# Designing a nanobody against a Spiroplasma peroxiredoxin

The target is a thioredoxin-dependent peroxiredoxin from Spiroplasma.

Target sequence: MNWKTKKYMLENSESKMLSELTGQKGLVLFFYPVANADHCAMELKAYEKKAMAINDKGYNVVGVSRDSVPEQEKFAKSCMINFSLISDSDLTLHNEFKVITSTEPAEEDRSTFILDNNLNVLHELRSVDTSSHIDEVIMKL

Starting nanobody, numbered sequentially along the chain: QVQLVESGGALVQPGGSLRLSCAASGFTFSKRNMRWYRQAPGKEREWVAGMWRDGSLTSYEDSVKGRFTISRDDARNTVYLQMNSLKPEDTAVYYCNVYVGRFYWGQGTQVTVSS

Here is the predicted structure of the unmutated complex.
Amino acid sequence: MNWKTKKYMLENSESKMLSELTGQKGLVLFFYPVANADHCAMELKAYEKKAMAINDKGYNVVGVSRDSVPEQEKFAKSCMINFSLISDSDLTLHNEFKVITSTEPAEEDRSTFILDNNLNVLHELRSVDTSSHIDEVIMKL
Amino acid sequence: QVQLVESGGALVQPGGSLRLSCAASGFTFSKRNMRWYRQAPGKEREWVAGMWRDGSLTSYEDSVKGRFTISRDDARNTVYLQMNSLKPEDTAVYYCNVYVGRFYWGQGTQVTVSS
Repeated sequence: MNWKTKKYMLENSESKMLSELTGQKGLVLFFYPVANADHCAMELKAYEKKAMAINDKGYNVVGVSRDSVPEQEKFAKSCMINFSLISDSDLTLHNEFKVITSTEPAEEDRSTFILDNNLNVLHELRSVDTSSHIDEVIMKL
Repeated sequence: QVQLVESGGALVQPGGSLRLSCAASGFTFSKRNMRWYRQAPGKEREWVAGMWRDGSLTSYEDSVKGRFTISRDDARNTVYLQMNSLKPEDTAVYYCNVYVGRFYWGQGTQVTVSS
């Protein structure tokens, strides 16, 4: 299935294509390894604090992990975030963006991608931490 | 269309109180999270308070905990921010915010805390 036309389950149980989640200019798509982990919560909260600045530049923010819809909803609530979280349980986006680093044990690279509103990748930030990469994302918008 | 209109901003002395309102329309209010942000002169807009869509959870930025209270009235499609013990550093334009497929913002209301 083409990853650009596939519908993905969100944390609120809605089903959307990525094109329905873009802003006026594009999308900031960030992958985090596991819902409800401390480092991932730090990243979500940091994106939430910057979400308006990102939106003012024409971009929406969307998080992605392999966790189930209920796990993603719990995570969104505990972090009080408003942007969407995708439950990529079949790994379609993980495989397309090549963020899987190991299958035994399953491991994912913390990565952020900046896409335009046609879903072309403009920038890739791989192996990022939670403390500084969001400022770099904003500089590239 | 989604519309948010903030009101209640004013000039107050330190230690005073204000209650901000945000009237919402164009979406099913009871099914959406509501949030308050603020932007002080020369600073980035920052999150202040949030309320989960079912009303069961509220959260606050550390500097306002114990002084500010977010609440909602689903019958009036309105979210409130009660601000007590106001300080000069609370001076900012206050915005309410909702996500309905994308982020929407109000025009903001000015709060000035000065003697």

All structures and binding effects here come from computation, not measurement.

## Step 1

Problem: Will the target be bound less tightly after G50F in CDR2?

Solution: No, more tightly, the prediction says. Glycine only grazes target M80, whereas phenylalanine packs against it, and an aromatic ring suits methionine's flexible, nonpolar side chain. This probably outweighs the binder's losses: W52 and L57 leave target M80, and D54 loses its salt bridge to target K77. The variant becomes the working design.

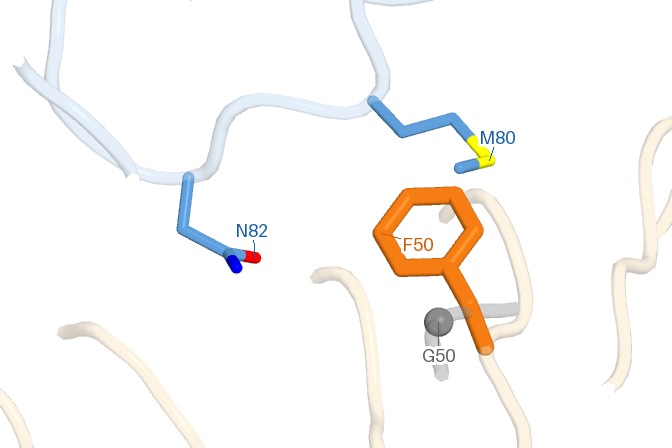
G50F beside target M80 and N82, with the old side chain gray, the new one orange and target residues blue. The close-ups each come from a single predicted structure, whose polar contacts are dashed; the text follows the consensus of the predictions, so the two can differ.

## Step 2

Problem: Would R32A in CDR1 with W52Y in CDR2 be a step backward?

Solution: Yes, predicted binding worsens sharply. In the working design, R32 forms a salt bridge with target E14, and W52 rests against target A76 and K77. The variant yields no reliable bound structure, so its contacts cannot be read, and neither substitution can be singled out. Both are dropped.

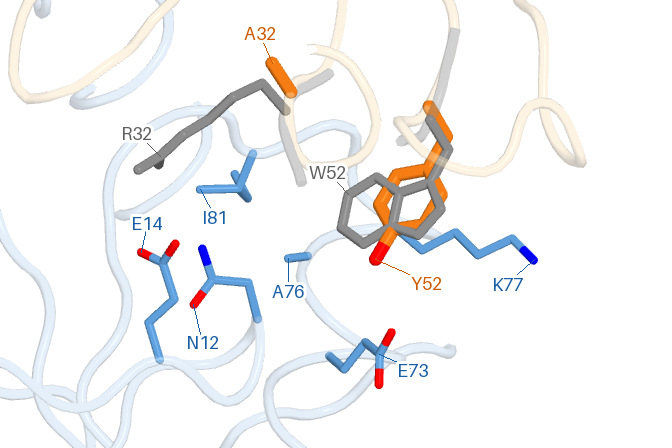
W52Y and R32A with target E14, E73, A76 and K77.

## Step 3

Problem: Could you give me your verdict on G101F in CDR3: a help, a hindrance, or neither?

Solution: A help to predicted binding. Glycine offers only a backbone hydrogen bond to target N60. Phenylalanine keeps that bond and also lies against target K16 and L21. Covering the leucine and the lysine's hydrocarbon stem likely supplies the gain. F101 joins the working design.

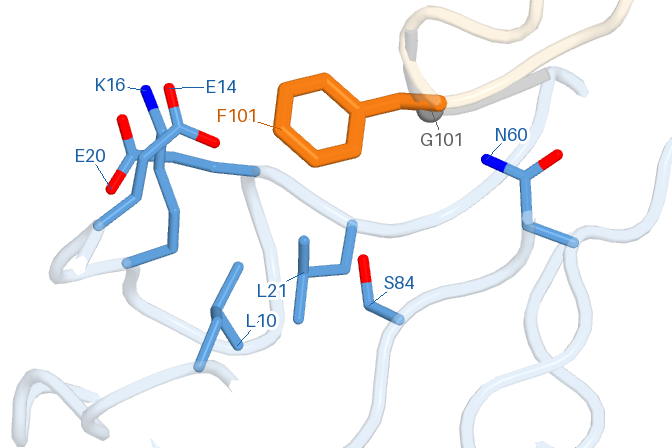
G101F near target K16, L21 and N60.

## Step 4

Problem: Suppose someone swapped in F50V. Would that be an upgrade?

Solution: No, a predicted downgrade. Valine is nonpolar too, but it hardly reaches target M80, which suggests that size matters here. Binder D54 regains its salt bridge to target K77 without making up the difference. F50 stays.

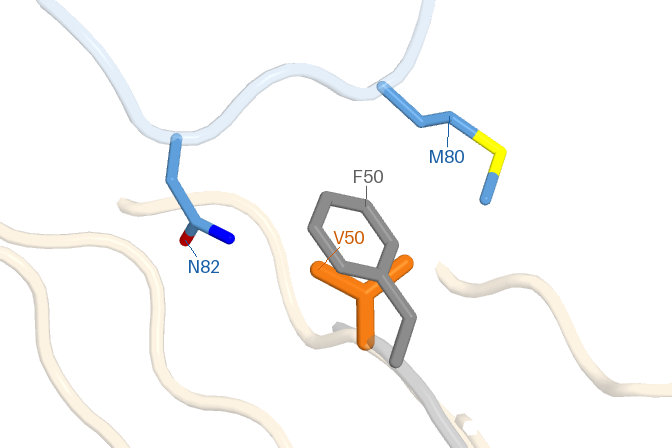
F50V beside target M80 and N82.

## Step 5

Problem: Is R35Q in CDR1 with R102F in CDR3 affinity-enhancing, affinity-reducing, or neutral?

Solution: Affinity-enhancing, as modelled. Q35 gives up arginine's salt bridge to target E48 and most of its contact with target N82. F102 settles against target G23 and N55, where arginine only brushed N55 and N60. Binder N33 and Y99 also gain hydrogen bonds, to the target's I81 backbone and N60 respectively. The new packing may contribute, but neither substitution is tested alone. Both enter the working design.

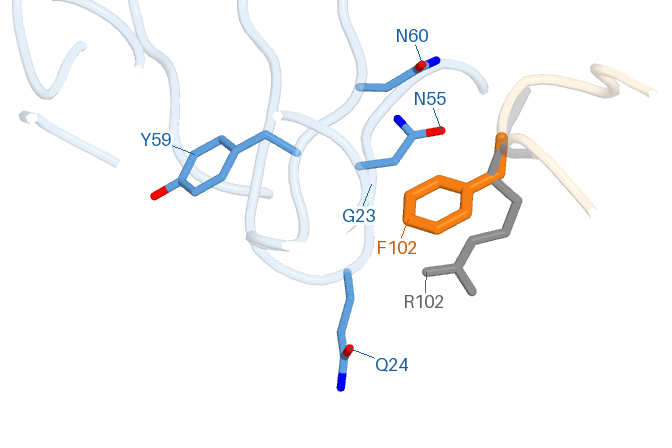
R102F near target G23, N55 and N60.

## Step 6

Problem: Hey, F50G plus F101G: good idea or bad idea for binding?

Solution: Bad idea; predicted binding drops steeply. G50 scarcely meets target M80. G101 retains the backbone bond to target N60, but the ring's contacts with target L10, K16 and L21 are gone. Uncovering two nonpolar patches at once is the likely cause. The working design keeps both rings.

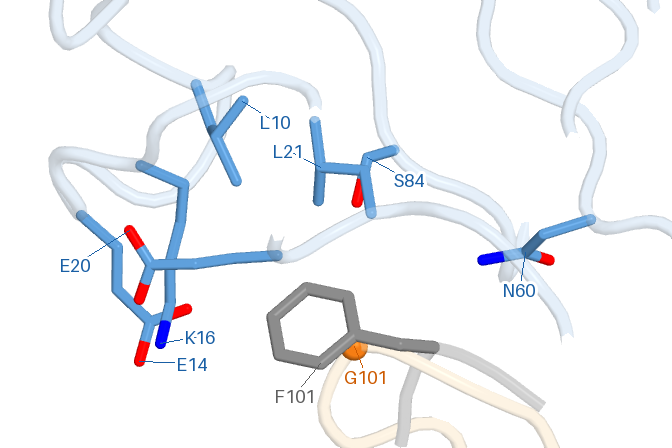
F101G near target L10, K16, L21 and N60.

## Step 7

Problem: Will the target be bound less tightly after F50G alone?

Solution: Yes, less tightly in the prediction. Packing on target M80 fades, and new polar links from binder Q35 to target N82 and binder D54 to target K77 do not compensate. The drop is smaller than in step 6, suggesting that removing F101 adds to the loss there. F50 is retained.

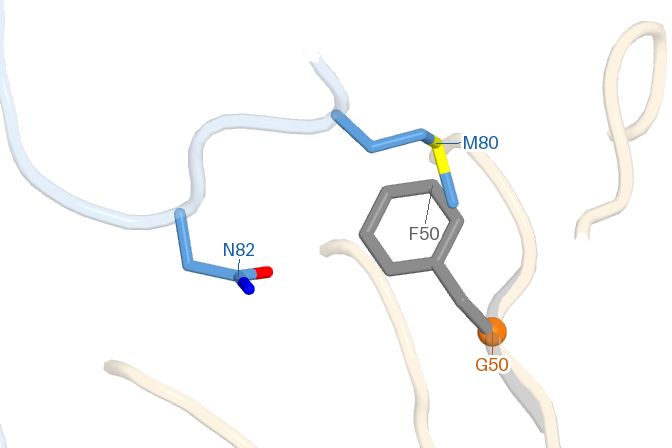
F50G beside target M80 and N82.

## Step 8

Problem: Would R53Y in CDR2 with F101G be a step backward?

Solution: No, the predicted result is more like standing still. Y53 exchanges salt bridges with target E11 and E73 for a hydrogen bond to E73, and still lies against target N12. Binder K31 gains hydrogen bonds to that N12, while G101 gives up packing on target L10, K16 and L21. A gain around position 53 may offset a loss at 101, though the pairing leaves this uncertain. Neither is adopted.

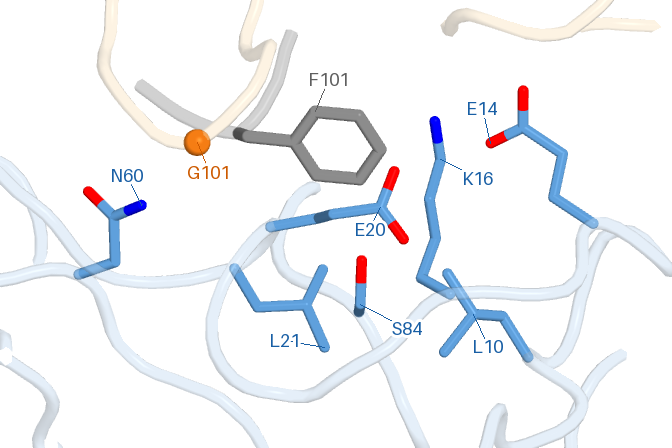
F101G with target L10, K16, L21 and N60.

## Step 9

Problem: What is your verdict on R32Y with R53Y: a help, a hindrance, or neither?

Solution: A help, by the computed result. Y32 replaces a salt bridge to target E14 with both a hydrogen bond and packing. Y53 loses the bridges to target E11 and E73 but rests against target N12 and E73, and binder K31 again bonds to N12.

Tyrosine may suit this acidic surface because it offers a broad ring along with a polar hydroxyl. The pair shares the credit and enters the working design, even though binder D54 now sits near the like charge of target E73.

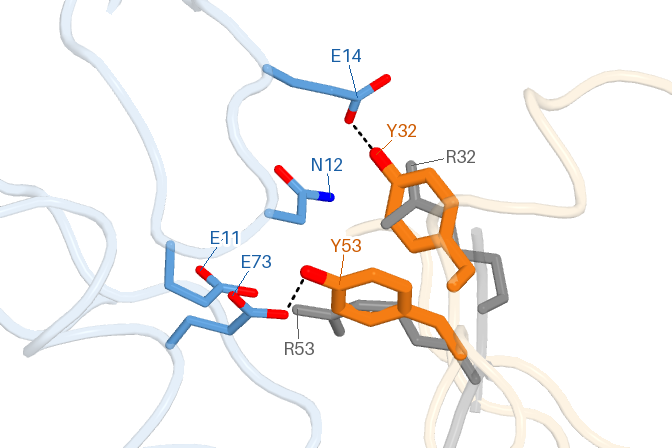
R53Y and R32Y among target E11, N12, E14 and E73.

## Step 10

Problem: Suppose someone swapped in K31R in CDR1 together with F50G. Would that be an upgrade?

Solution: No, a large predicted downgrade. R31 forms a salt bridge with target E14 but loses lysine's hydrogen bonds to target N12, and G50 largely lets go of target M80. Binder Y32 and Y53 also stop packing on target E14 and N12, respectively. F50G alone costs less in step 7, so K31R may add to the loss, although the working design has since changed. Both are discarded.

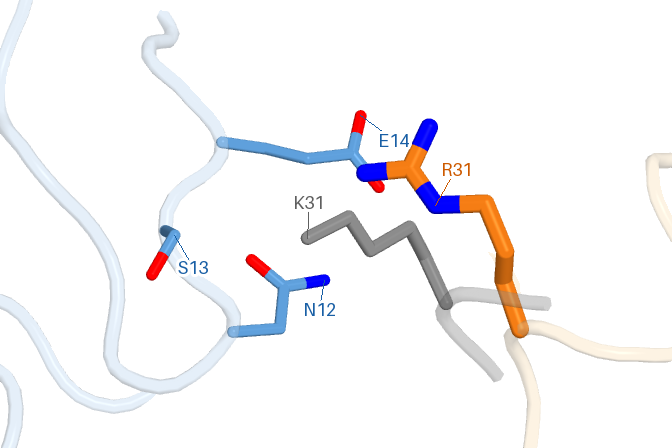
K31R beside target N12, S13 and E14.

## Step 11

Problem: Classify F101E as affinity-enhancing, affinity-reducing, or neutral.

Solution: Neutral, as predicted. Phenylalanine covers target L10, K16 and L21, while glutamate forms a salt bridge with K16 and lies against target L21 and N60. Binder Y32 also gains a hydrogen bond to target K16. These polar links seem to replace what the ring provides. With no clear gain, F101 stays.

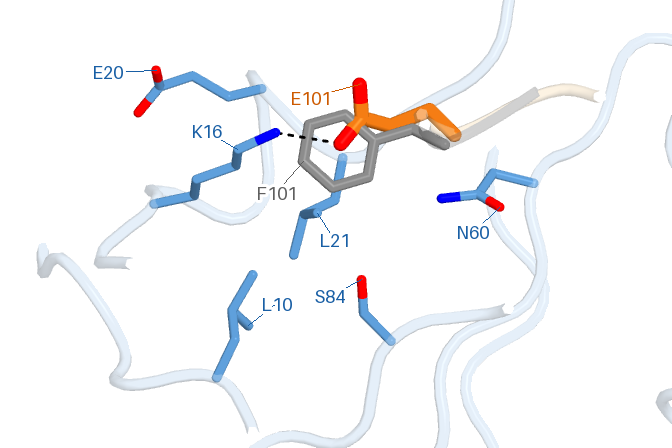
F101E near target L10, K16, L21 and N60.

## Step 12

Problem: Hey, F101Y: good idea or bad idea?

Solution: Neither, really. Modelled binding holds steady. Tyrosine leaves target L10 and K16 but packs against target L21 and N60. Phenylalanine, glutamate and tyrosine all reach that leucine, which may explain why they fare alike. The working design is unchanged.

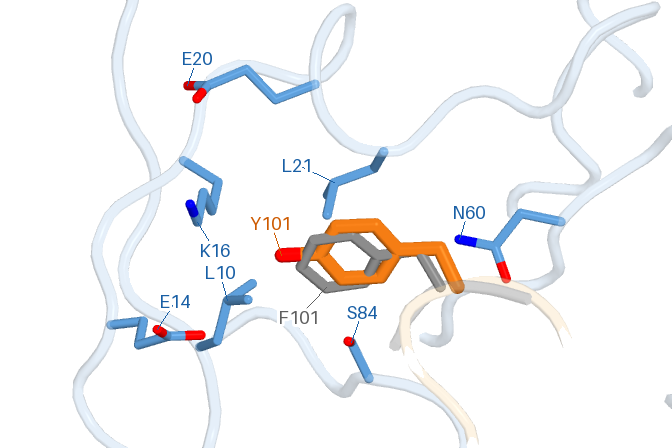
F101Y near target L10, K16, L21 and N60.

## Step 13

Problem: Will the target be bound less tightly after F50W and L57F, both in CDR2?

Solution: No, about equally tightly in the prediction. W50 still covers target M80 and adds a hydrogen bond to target N82, while F57 meets target K77 and M80 just as leucine does. Binder W47 gains contact with target M80, but binder Y53 leaves target E73. The extra bulk brings no evident benefit, and neither substitution is kept.

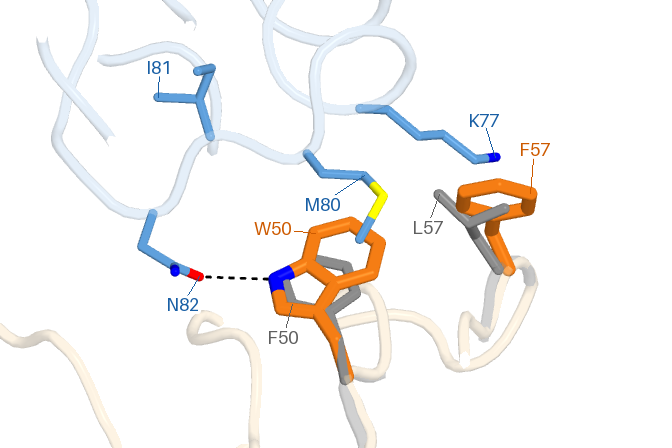
F50W and L57F around target K77, M80 and N82.

## Step 14

Problem: Would F103G in CDR3 be a step backward?

Solution: Yes, a long way backward for predicted binding. F103 sits against helical target residues A51 and M52, and its backbone bonds to target N55. Glycine holds no lasting contact. Hydrogen bonds from binder K31, N33 and Y99 are lost too, suggesting that the ring helps seat the whole nanobody. F103 remains.

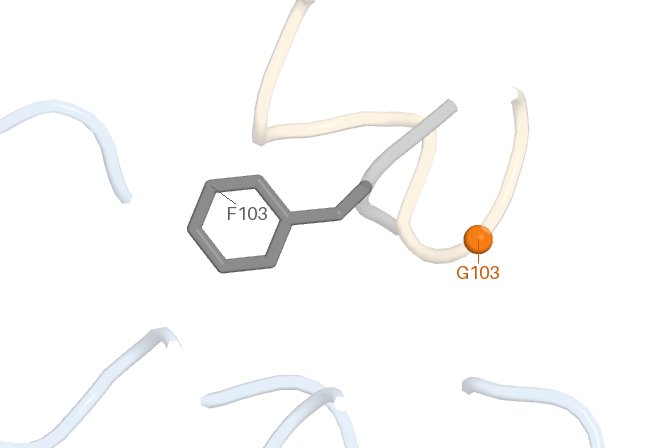
F103G, with the earlier binder superimposed on the new pose and no target residue near enough to draw.

## Step 15

Problem: Could you give me your verdict on F50W alone: a help, a hindrance, or neither?

Solution: Neither, really, for predicted binding. Tryptophan preserves the packing on target M80 and adds a hydrogen bond to target N82, but binder L57 loses contact with that methionine. Either large ring appears sufficient, and the working design keeps F50.

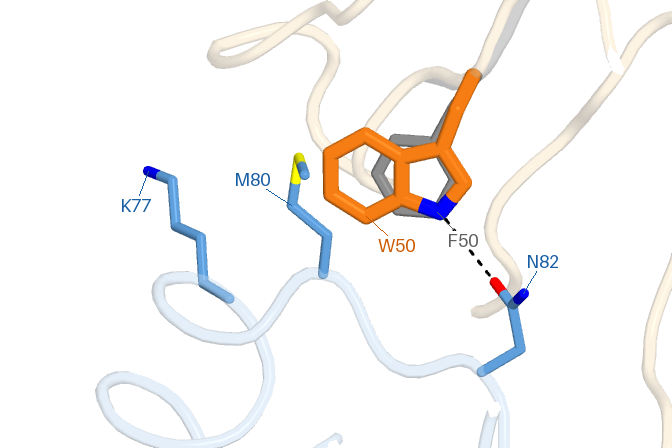
F50W beside target K77, M80 and N82.

## What the target wants

The best design is the one from step 9, carrying R32Y, R35Q, G50F, R53Y, G101F and R102F. It has a confidently modelled interface and is predicted to bind far better than the starting nanobody.

Final sequence: QVQLVESGGALVQPGGSLRLSCAASGFTFSKYNMQWYRQAPGKEREWVAFMWYDGSLTSYEDSVKGRFTISRDDARNTVYLQMNSLKPEDTAVYYCNVYVFFFYWGQGTQVTVSS

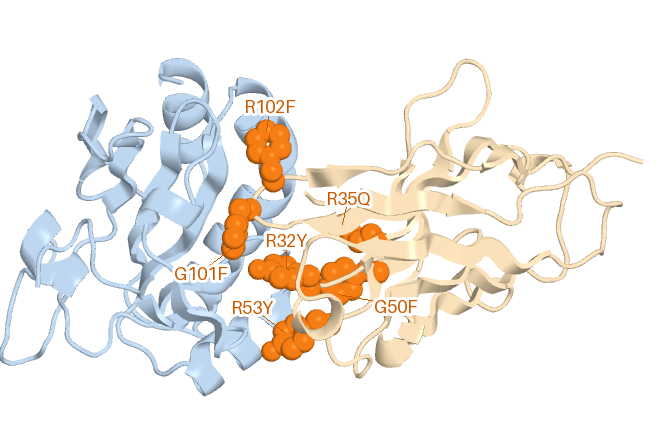
The final complex, with the target pale blue, the binder pale orange and side chains that differ from the start as orange spheres.

The predictions favor large aromatic side chains over the target's nonpolar patches, most clearly phenylalanine or tryptophan at binder position 50 against target M80, and phenylalanine at 103 against target A51 and M52. Binder position 101 accepts phenylalanine, tyrosine or glutamate, each reaching target L21.

With support only from paired substitutions, they also favor Q35 with F102, and Y32 with Y53, the tyrosines lying against target N12, E14 and E73. Binder K31, N33 and Y99 supply hydrogen bonds to target N12, N82 and N60 respectively, while binder W52 and L57 cover the helix around target K77.

The predictions argue against small residues at binder positions 50 and 103, against combining R32A with W52Y, and against giving up packing on target M80 for a salt bridge elsewhere.